Designing an antibody Fv against a Marinobacter antitoxin-like protein

The target is an antitoxin Xre/MbcA/ParS-like toxin-binding domain-containing protein from Marinobacter psychrophilus, or possibly one domain of it. The site is mostly helical, with some loop residues, and mixes nonpolar side chains with polar and acidic ones.

Target sequence: MKQPDKTLGELQADLVAASQQLFEGDLGAADAWLNRPLRAIGYERPVDCMESAESVRKMLDVIGRLEHGVFN

Starting Fv: VH: QVQLVQSGAEVKKPGASVKLSCKASGYTSDLYYIHWVRQAPGQSLEWLGWILIYGGVTQYSQKFQDRVTITRDTSARTSYMELSSLRSGDTAVYFCARSPLGGSSGRLDYWGKGTLVTVSS VL: DIQMTQSPDSLAVSLGERATINCKSSQSVLSRFTGNNYLAWYQQKPGQPPKVLIYWASTRESGVPDRFSASGSGTDFTLTISSLQAADVAVYYCHQQKSLRSTFGQGTKVEIK

Co-folded model of the target and the binder:
Amino acid sequence: MKQPDKTLGELQADLVAASQQLFEGDLGAADAWLNRPLRAIGYERPVDCMESAESVRKMLDVIGRLEHGVFN
Amino acid sequence: QVQLVQSGAEVKKPGASVKLSCKASGYTSDLYYIHWVRQAPGQSLEWLGWILIYGGVTQYSQKFQDRVTITRDTSARTSYMELSSLRSGDTAVYFCARSPLGGSSGRLDYWGKGTLVTVSS
Amino acid sequence: DIQMTQSPDSLAVSLGERATINCKSSQSVLSRFTGNNYLAWYQQKPGQPPKVLIYWASTRESGVPDRFSASGSGTDFTLTISSLQAADVAVYYCHQQKSLRSTFGQGTKVEIK
């Protein structure tokens, strides 16, 4: 979910929570995903791009697509 | 090199709150969890919760979720744990410990020395 | 939440003999996504914070003597001290970090017989 007036901190928290939900509460799996290069952000790791609201929104979109069966 | 420095011992009365601090030094990034773990005299380790320093996401023990709050101040590299509605059973040493985010996760690799909290009338 | 049960609660072993500690979880701590078991073992001596010995069920932390070993997967785990030394007198805890709410076992006290 995107909200134009969320702070970067709120977006980062959303991303972490979304990754944990994607992996059904498996914390290690969520952490591993945050460390893997992601095509949607130029094959950079999510953890390396968390200071950019644009990148965090892209990562949230990727999770949304994965949860609904849309492959990127 | 990496150290977790905890605040000093506290003496509190039943019904009060306590807020403890855990300052990290020697780290180059904010990509880690701080866990809070307590141990009553002669008793087992008891996990209270964690905070991911990056982003401030928290998770709490089911037993303590109504009384514990974990926060952080990223600029000070410090995590705080507040326990409210104290009772004599909350007398314990309170530890903070680090778990790295990512591929080497799954362990608490650095521990603070602990802070004794005594709750007495 | 995942419950962690250790056995025995206490154990007395002669110097140089083998000590074996078991840990059982109520749910699997094996991640089907990463293939790792998110199970760690900690040693705690009186007046000290715990110290990690083993993580991912069987990986020895750097600097831990090779007399400490561990095995297991899923729900059943074992820590072994192959030849007990006086310095190994401590309480040992298993701890899972697979789920969002981590949990410790109740601890196993190891003493010299």
């Amino acid at each position: 979910m995107k909200q134009p007036d969320k702070t970067l901190g709120e977006l980062q928290a959303d991303l972490v929570a979304a990754s944990q939900q994607l992996f059904e509460g498996d914390l290690g799996a969520a952490d591993a995903w945050l460390n893997r290069p992601l095509r949607a952000i130029g094959y950079e790791r999510p953890v390396d791009c968390m200071e950019s609201a644009e990148s965090v929104r892209k990562m949230l979109d990727v999770i949304g697509r994965l949860e609904h069966g849309v492959f990127n | 090199q990496v150290q977790l420095v905890q605040s000093g011992a506290e003496v509190k009365k039943p019904g009060a709150s306590v807020k403890l601090s855990c300052k990290a030094s020697g780290y180059t990034s904010d990509l880690y969890y701080i866990h809070w773990v307590r141990q009553a005299p002669g008793q087992s380790l008891e996990w209270l919760g964690w905070i991911l320093i990056y982003g401030g996401v928290t998770q709490y023990s089911q037993k303590f979720q109504d009384r514990v709050t974990i926060t952080r101040d990223t600029s000070a590299r410090t995590s705080y744990m507040e326990l409210s509605s104290l009772r004599s059973g909350d007398t314990a040493v309170y530890f903070c410990a680090r778990s790295p985010l990512g591929g080497s996760s799954g362990r608490l690799d650095y521990w603070g020395k602990g802070t004794l909290v005594t709750v007495s009338s | 939440d995942i419950q962690m049960t250790q056995s025995p609660d206490s154990l007395a072993v002669s110097l140089g003999e083998r000590a074996t500690i078991n840990c059982k979880s109520s749910q699997s701590v094996l991640s089907r996504f990463t293939g790792n078991n998110y199970l760690a073992w900690y040693q705690q001596k009186p007046g000290q914070p715990p110290k990690v010995l083993i993580y991912w069920a069987s990986t020895r932390e750097s600097g831990v003597p090779d007399r400490f070993s561990a095995s297991g997967s899923g729900t059943d785990f074992t820590l072994t001290i192959s030849s007990l030394q006086a310095a190994d007198v401590a309480v040992y805890y298993c701890h899972q970090q697979k789920s969002l709410r981590s949990t410790f076992g109740q601890g196993t006290k190891v003493e010299i017989k």

Residues are numbered sequentially along each chain, not by an antibody scheme. All structures and binding effects here are computed, not measured. Each round modifies the best design so far, called the baseline, and is compared with it.

Round 1 combines heavy-chain L31P and light-chain S31G. The predicted verdict is strongly destabilizing for binding. In the baseline, the leucine rests against target V47 and the serine hydrogen-bonds to target D26. Proline restricts a backbone and glycine lacks the hydroxyl, so either could be responsible, but the variant cannot be placed reliably on the target.

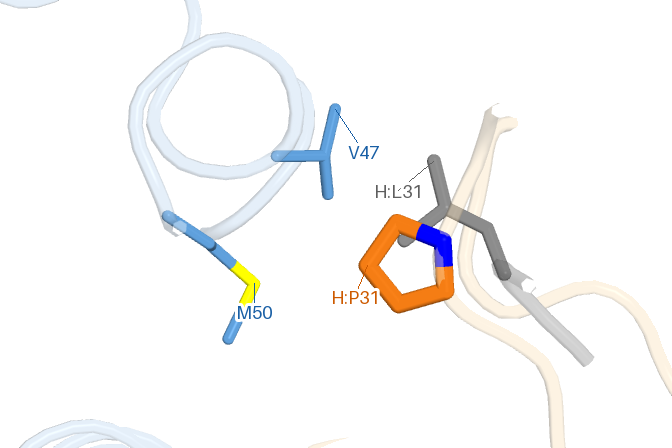
Heavy-chain L31P is shown near target V47 and M50, with the old side chain gray, the new one orange and target residues blue. Throughout, dashed lines are the polar contacts of just the one model drawn; the description keeps to bonds found in a majority of the models.

Round 2 combines heavy-chain G106R and light-chain L100A. The predicted affinity exceeds that of the baseline, and both are carried forward. Where glycine has no lasting contact, arginine lies against target L27 and D31 and forms a salt bridge with D31. Alanine keeps the leucine's contact with target L27 but gives up Q20 and G25.

Nearby, heavy-chain G103 gains a backbone hydrogen bond to target N35 and heavy-chain S104 meets target D31 and A32, while heavy-chain Y54 loses hydrogen bonds to target Q12 and the E51 backbone. The new charge pair plausibly helps, though neither replacement is tested alone.

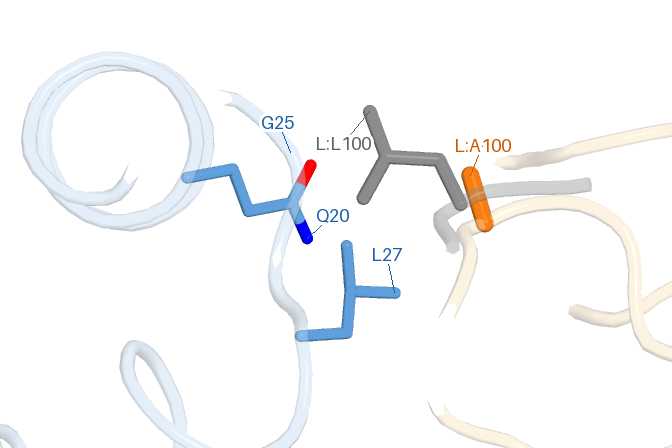
Light-chain L100A is shown with target Q20, G25 and L27.

Round 3 makes heavy-chain Y33H and G103L, which leave the Fv a weaker binder in the model. The tyrosine touches target D31 and hydrogen-bonds to it, whereas the shorter histidine holds no stable contact. The new leucine only grazes target N35, without the glycine's backbone hydrogen bond. Either loss could explain the decline.

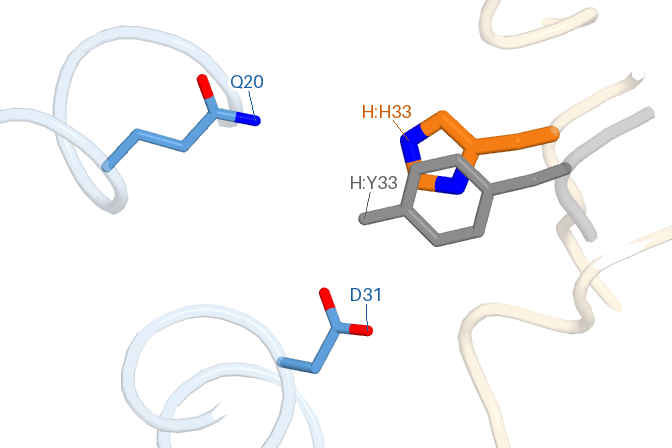
Heavy-chain Y33H is shown with target Q20 and D31.

In round 4, light-chain S31H is predicted to be very unfavorable for binding. The serine hydrogen-bonds to target D26, and with histidine no dependable complex emerges. A bulky ring may not fit where the small hydroxyl does.

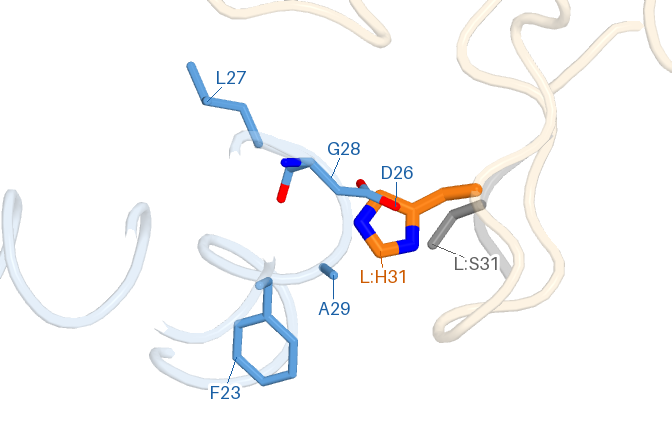
Light-chain S31H is laid onto the earlier design's pose, beside target F23, D26, L27, G28 and A29.

Round 5 tries heavy-chain L52T, and the calculations indicate that it strongly disfavors complex formation. Leucine sits against V16 on a target helix, which threonine hardly reaches. This hydrophobic contact seems to need a longer nonpolar side chain.

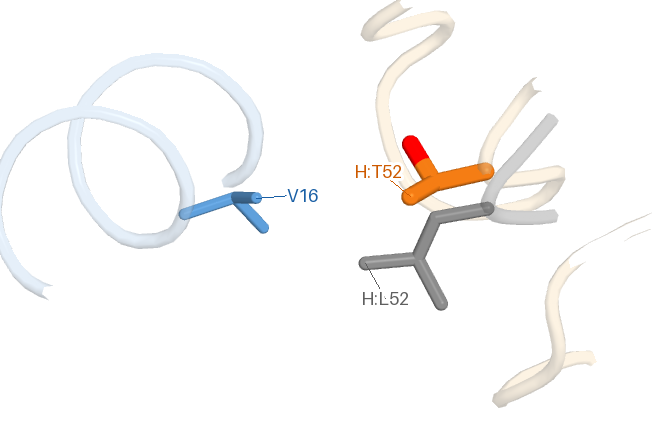
Heavy-chain L52T is shown with target V16.

Carrying light-chain S31N in round 6, the Fv is greatly impaired in predicted binding. Asparagine could in principle replace the serine's hydrogen bond to target D26, but the model finds no trustworthy arrangement. Together with the histidine result, this suggests that serine's size and geometry matter beyond its polarity.

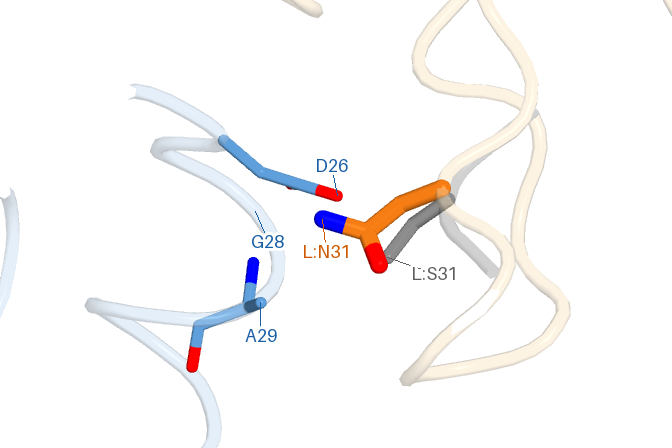
Light-chain S31N is laid onto the earlier design's pose, beside target D26, G28 and A29.

Round 7 makes heavy-chain Y54I. The computed verdict is strongly stabilizing for binding, and the replacement joins the baseline. Tyrosine contacts target Q12, M50 and E51, with a hydrogen bond to E51. Isoleucine keeps only Q12 and M50, and heavy-chain L31 loses its contact with target M50. Lost contacts do not explain a gain, but a compact nonpolar side chain may fit better here, with no hydroxyl to pull away from water.

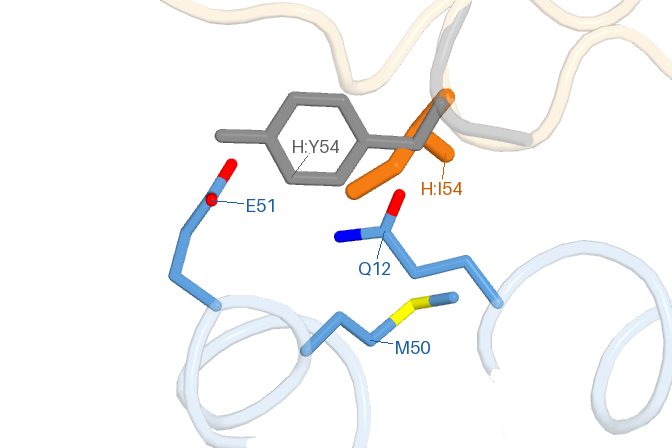
Heavy-chain Y54I is shown with target Q12, M50 and E51.

In round 8, the modelled affinity with light-chain T34I trails far behind that of the baseline. Both residues touch target A29, so the local contact offers no explanation. Elsewhere, heavy-chain Y33 and L101 lose packing against target D31, and L101 loses its backbone hydrogen bond to target N35. The larger side chain may shift the interface, at a cost that new contacts, such as a hydrogen bond from light-chain Y38 to target D26, do not repay.

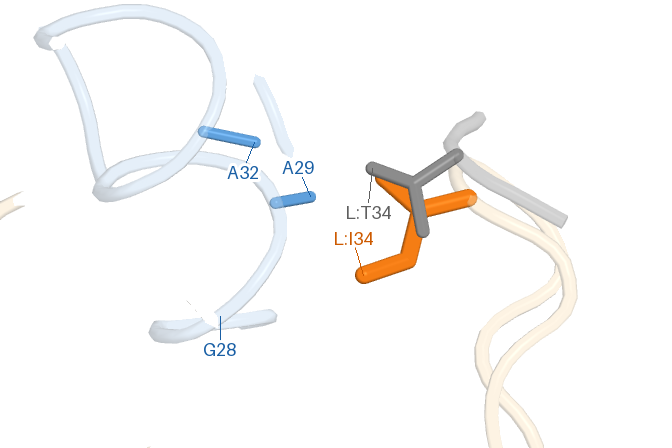
Light-chain T34I is shown with target G28, A29 and A32.

Round 9 makes heavy-chain S104D and R106G, which are expected to leave the Fv a much weaker binder. Returning to glycine removes the salt bridge with target D31 and the contact with target L27. Aspartate loses the serine's contacts with target D31 and A32, perhaps through charge repulsion. Hydrogen bonds to target N35 and G28 also disappear. The result fits a preference for positive charge here, without separating the two replacements.

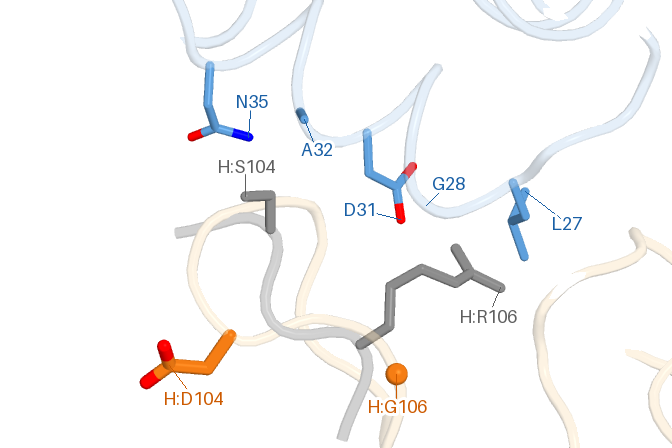
Heavy-chain R106G and S104D are shown with target L27, G28, D31, A32 and N35.

In round 10, heavy-chain L31V is predicted to be roughly neutral for binding, and the baseline keeps leucine. Both side chains rest on target V47, so a smaller hydrophobic residue apparently suffices.

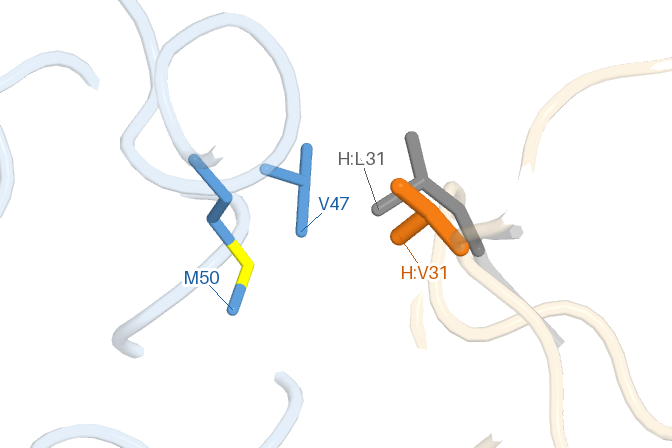
Heavy-chain L31V is shown with target V47 and M50.

Round 11 tries heavy-chain I54H, which by calculation strongly disfavors the complex. Histidine trades the isoleucine's packing against target Q12 and M50 for a hydrogen bond to target E51. Heavy-chain D30 also no longer lies close to the like-charged target E51, yet this does not rescue the variant. As with tyrosine, bonding to E51 seems worth less than a good nonpolar fit.

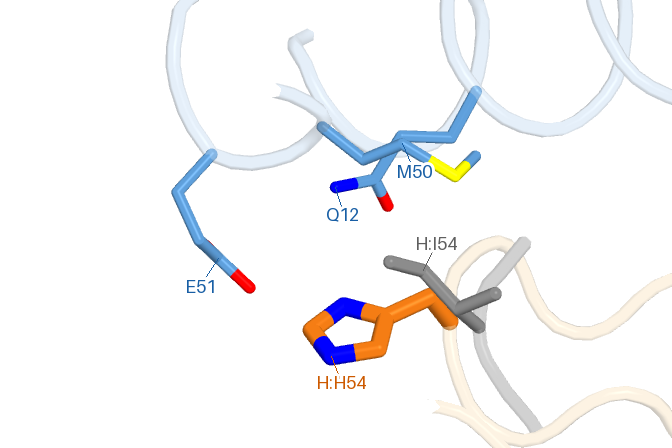
Heavy-chain I54H is shown with target Q12, M50 and E51.

Carrying heavy-chain G103L and light-chain K98I in round 12, the Fv is essentially unchanged in predicted binding, and neither is kept. Like the lysine, isoleucine touches target D26 and makes a backbone-to-backbone hydrogen bond with target L27, which needs no particular side chain. The leucine again loses the glycine's bond to target N35, while heavy-chain G102 gains a backbone bond to target R45. This points toward heavy-chain Y33H as the cost in round 3, unless the present replacements offset each other.

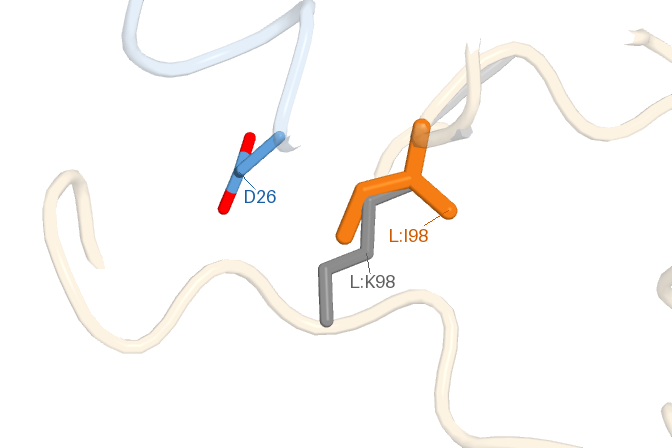
Light-chain K98I is shown with target D26.

Round 13 makes heavy-chain I54T. The predicted verdict is destabilizing for binding. Threonine contacts target Q12 and M50 just as isoleucine does, so the partners alone do not explain the drop. Both residues are beta-branched, which suggests that isoleucine's larger nonpolar surface is what counts.

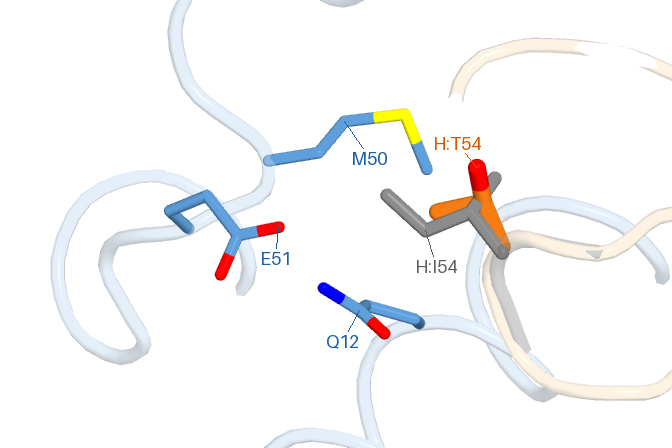
Heavy-chain I54T is shown with target Q12, M50 and E51.

Round 14 combines light-chain K98R and S99T. The computed affinity about equals that of the baseline, which stands. Arginine keeps the lysine's contacts and adds a salt bridge with target D26, while threonine, like serine, only brushes target G25 and L27. An added salt bridge need not pay, possibly because both charges must shed water to form it.

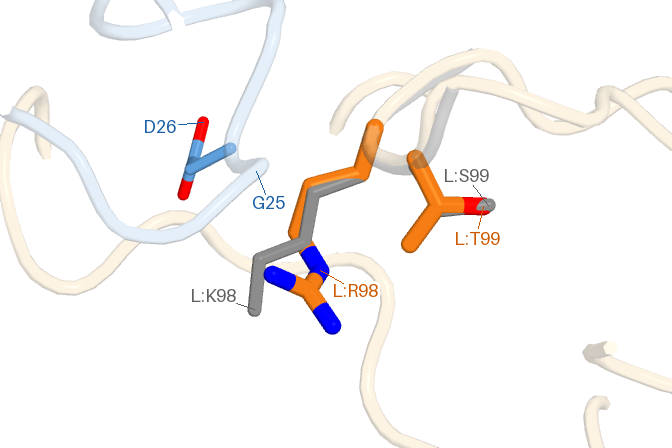
Light-chain K98R and S99T are shown with target G25 and D26.

Round 15 makes heavy-chain L101F and G102N, which leave the Fv about as good a binder in the model and are not adopted. Phenylalanine preserves the leucine's contacts with target D31, L34, N35 and V47 and extends to M50. Asparagine adds a backbone hydrogen bond to target R45. However, heavy-chain S104 and R106 lose packing against target D31, so gains and losses may cancel.

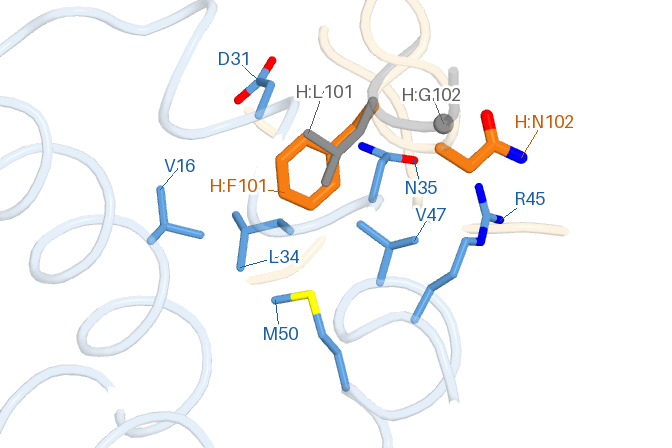
Heavy-chain L101F and G102N are shown with target residues including D31, L34, N35, R45, V47 and M50.

In round 16, heavy-chain Y33H with L52R is predicted to be very unfavorable for binding. Histidine again loses the tyrosine's hold on target D31. Arginine still touches target V16, but brings a charge to a nonpolar spot. Heavy-chain V57 also parts from target A13, and heavy-chain L101 from target V47. Both replacements may contribute.

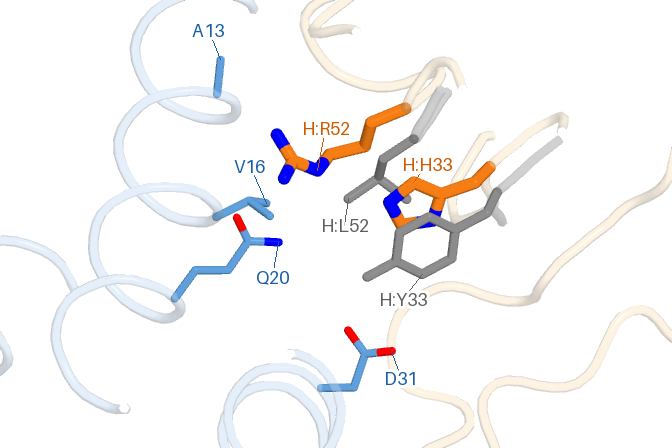
Heavy-chain L52R and Y33H are shown with target A13, V16, Q20 and D31.

Round 17 tries heavy-chain L101Q and S104D, and the calculations indicate that the pair disfavors complex formation. Glutamine only skims target D31, L34 and V47, which leucine covers, and the backbone bond to target N35 is lost. Aspartate touches target G28 and A32 instead of D31 and A32. A polar group on a hydrophobic patch and an acid near an acid are both plausible costs.

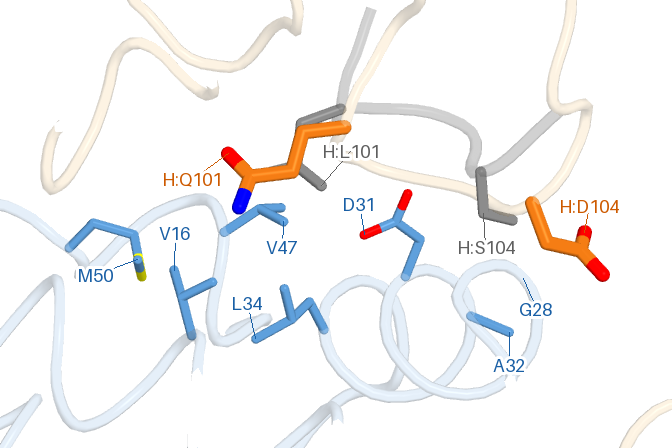
Heavy-chain L101Q and S104D are shown with target residues including G28, D31, A32, L34 and V47.

The best design overall is the one from round 7, carrying heavy-chain Y54I and G106R and light-chain L100A. It is predicted to bind far better than the starting Fv, and its interface is modelled with confidence.

Final Fv: VH: QVQLVQSGAEVKKPGASVKLSCKASGYTSDLYYIHWVRQAPGQSLEWLGWILIIGGVTQYSQKFQDRVTITRDTSARTSYMELSSLRSGDTAVYFCARSPLGGSSRRLDYWGKGTLVTVSS VL: DIQMTQSPDSLAVSLGERATINCKSSQSVLSRFTGNNYLAWYQQKPGQPPKVLIYWASTRESGVPDRFSASGSGTDFTLTISSLQAADVAVYYCHQQKSARSTFGQGTKVEIK

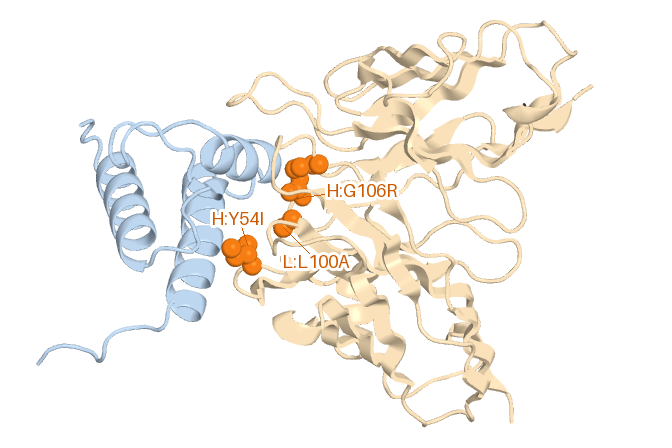
The whole final complex is shown with the target pale blue, the binder pale orange and the side chains that differ from the start as orange spheres.

For this target, the predictions favor nonpolar side chains over its hydrophobic patches: heavy-chain I54 against target Q12 and M50, heavy-chain L52 against target V16, and heavy-chain L101 against target L34 and V47. At the acidic residues, they favor heavy-chain Y33 and R106 as hydrogen-bond and charge partners for target D31, although that evidence comes from paired replacements, and the small hydroxyl of light-chain S31 for target D26. Heavy-chain position 31 accepts valine, and light-chain position 98 appears tolerant while its backbone bond to target L27 survives.

The predictions argue against larger residues at light-chain positions 31 and 34, polar ones at heavy-chain positions 52 and 54, and, less certainly, glutamine at heavy-chain 101 or an acid at heavy-chain 104. They also discourage giving up a close nonpolar fit for a hydrogen bond to target E51.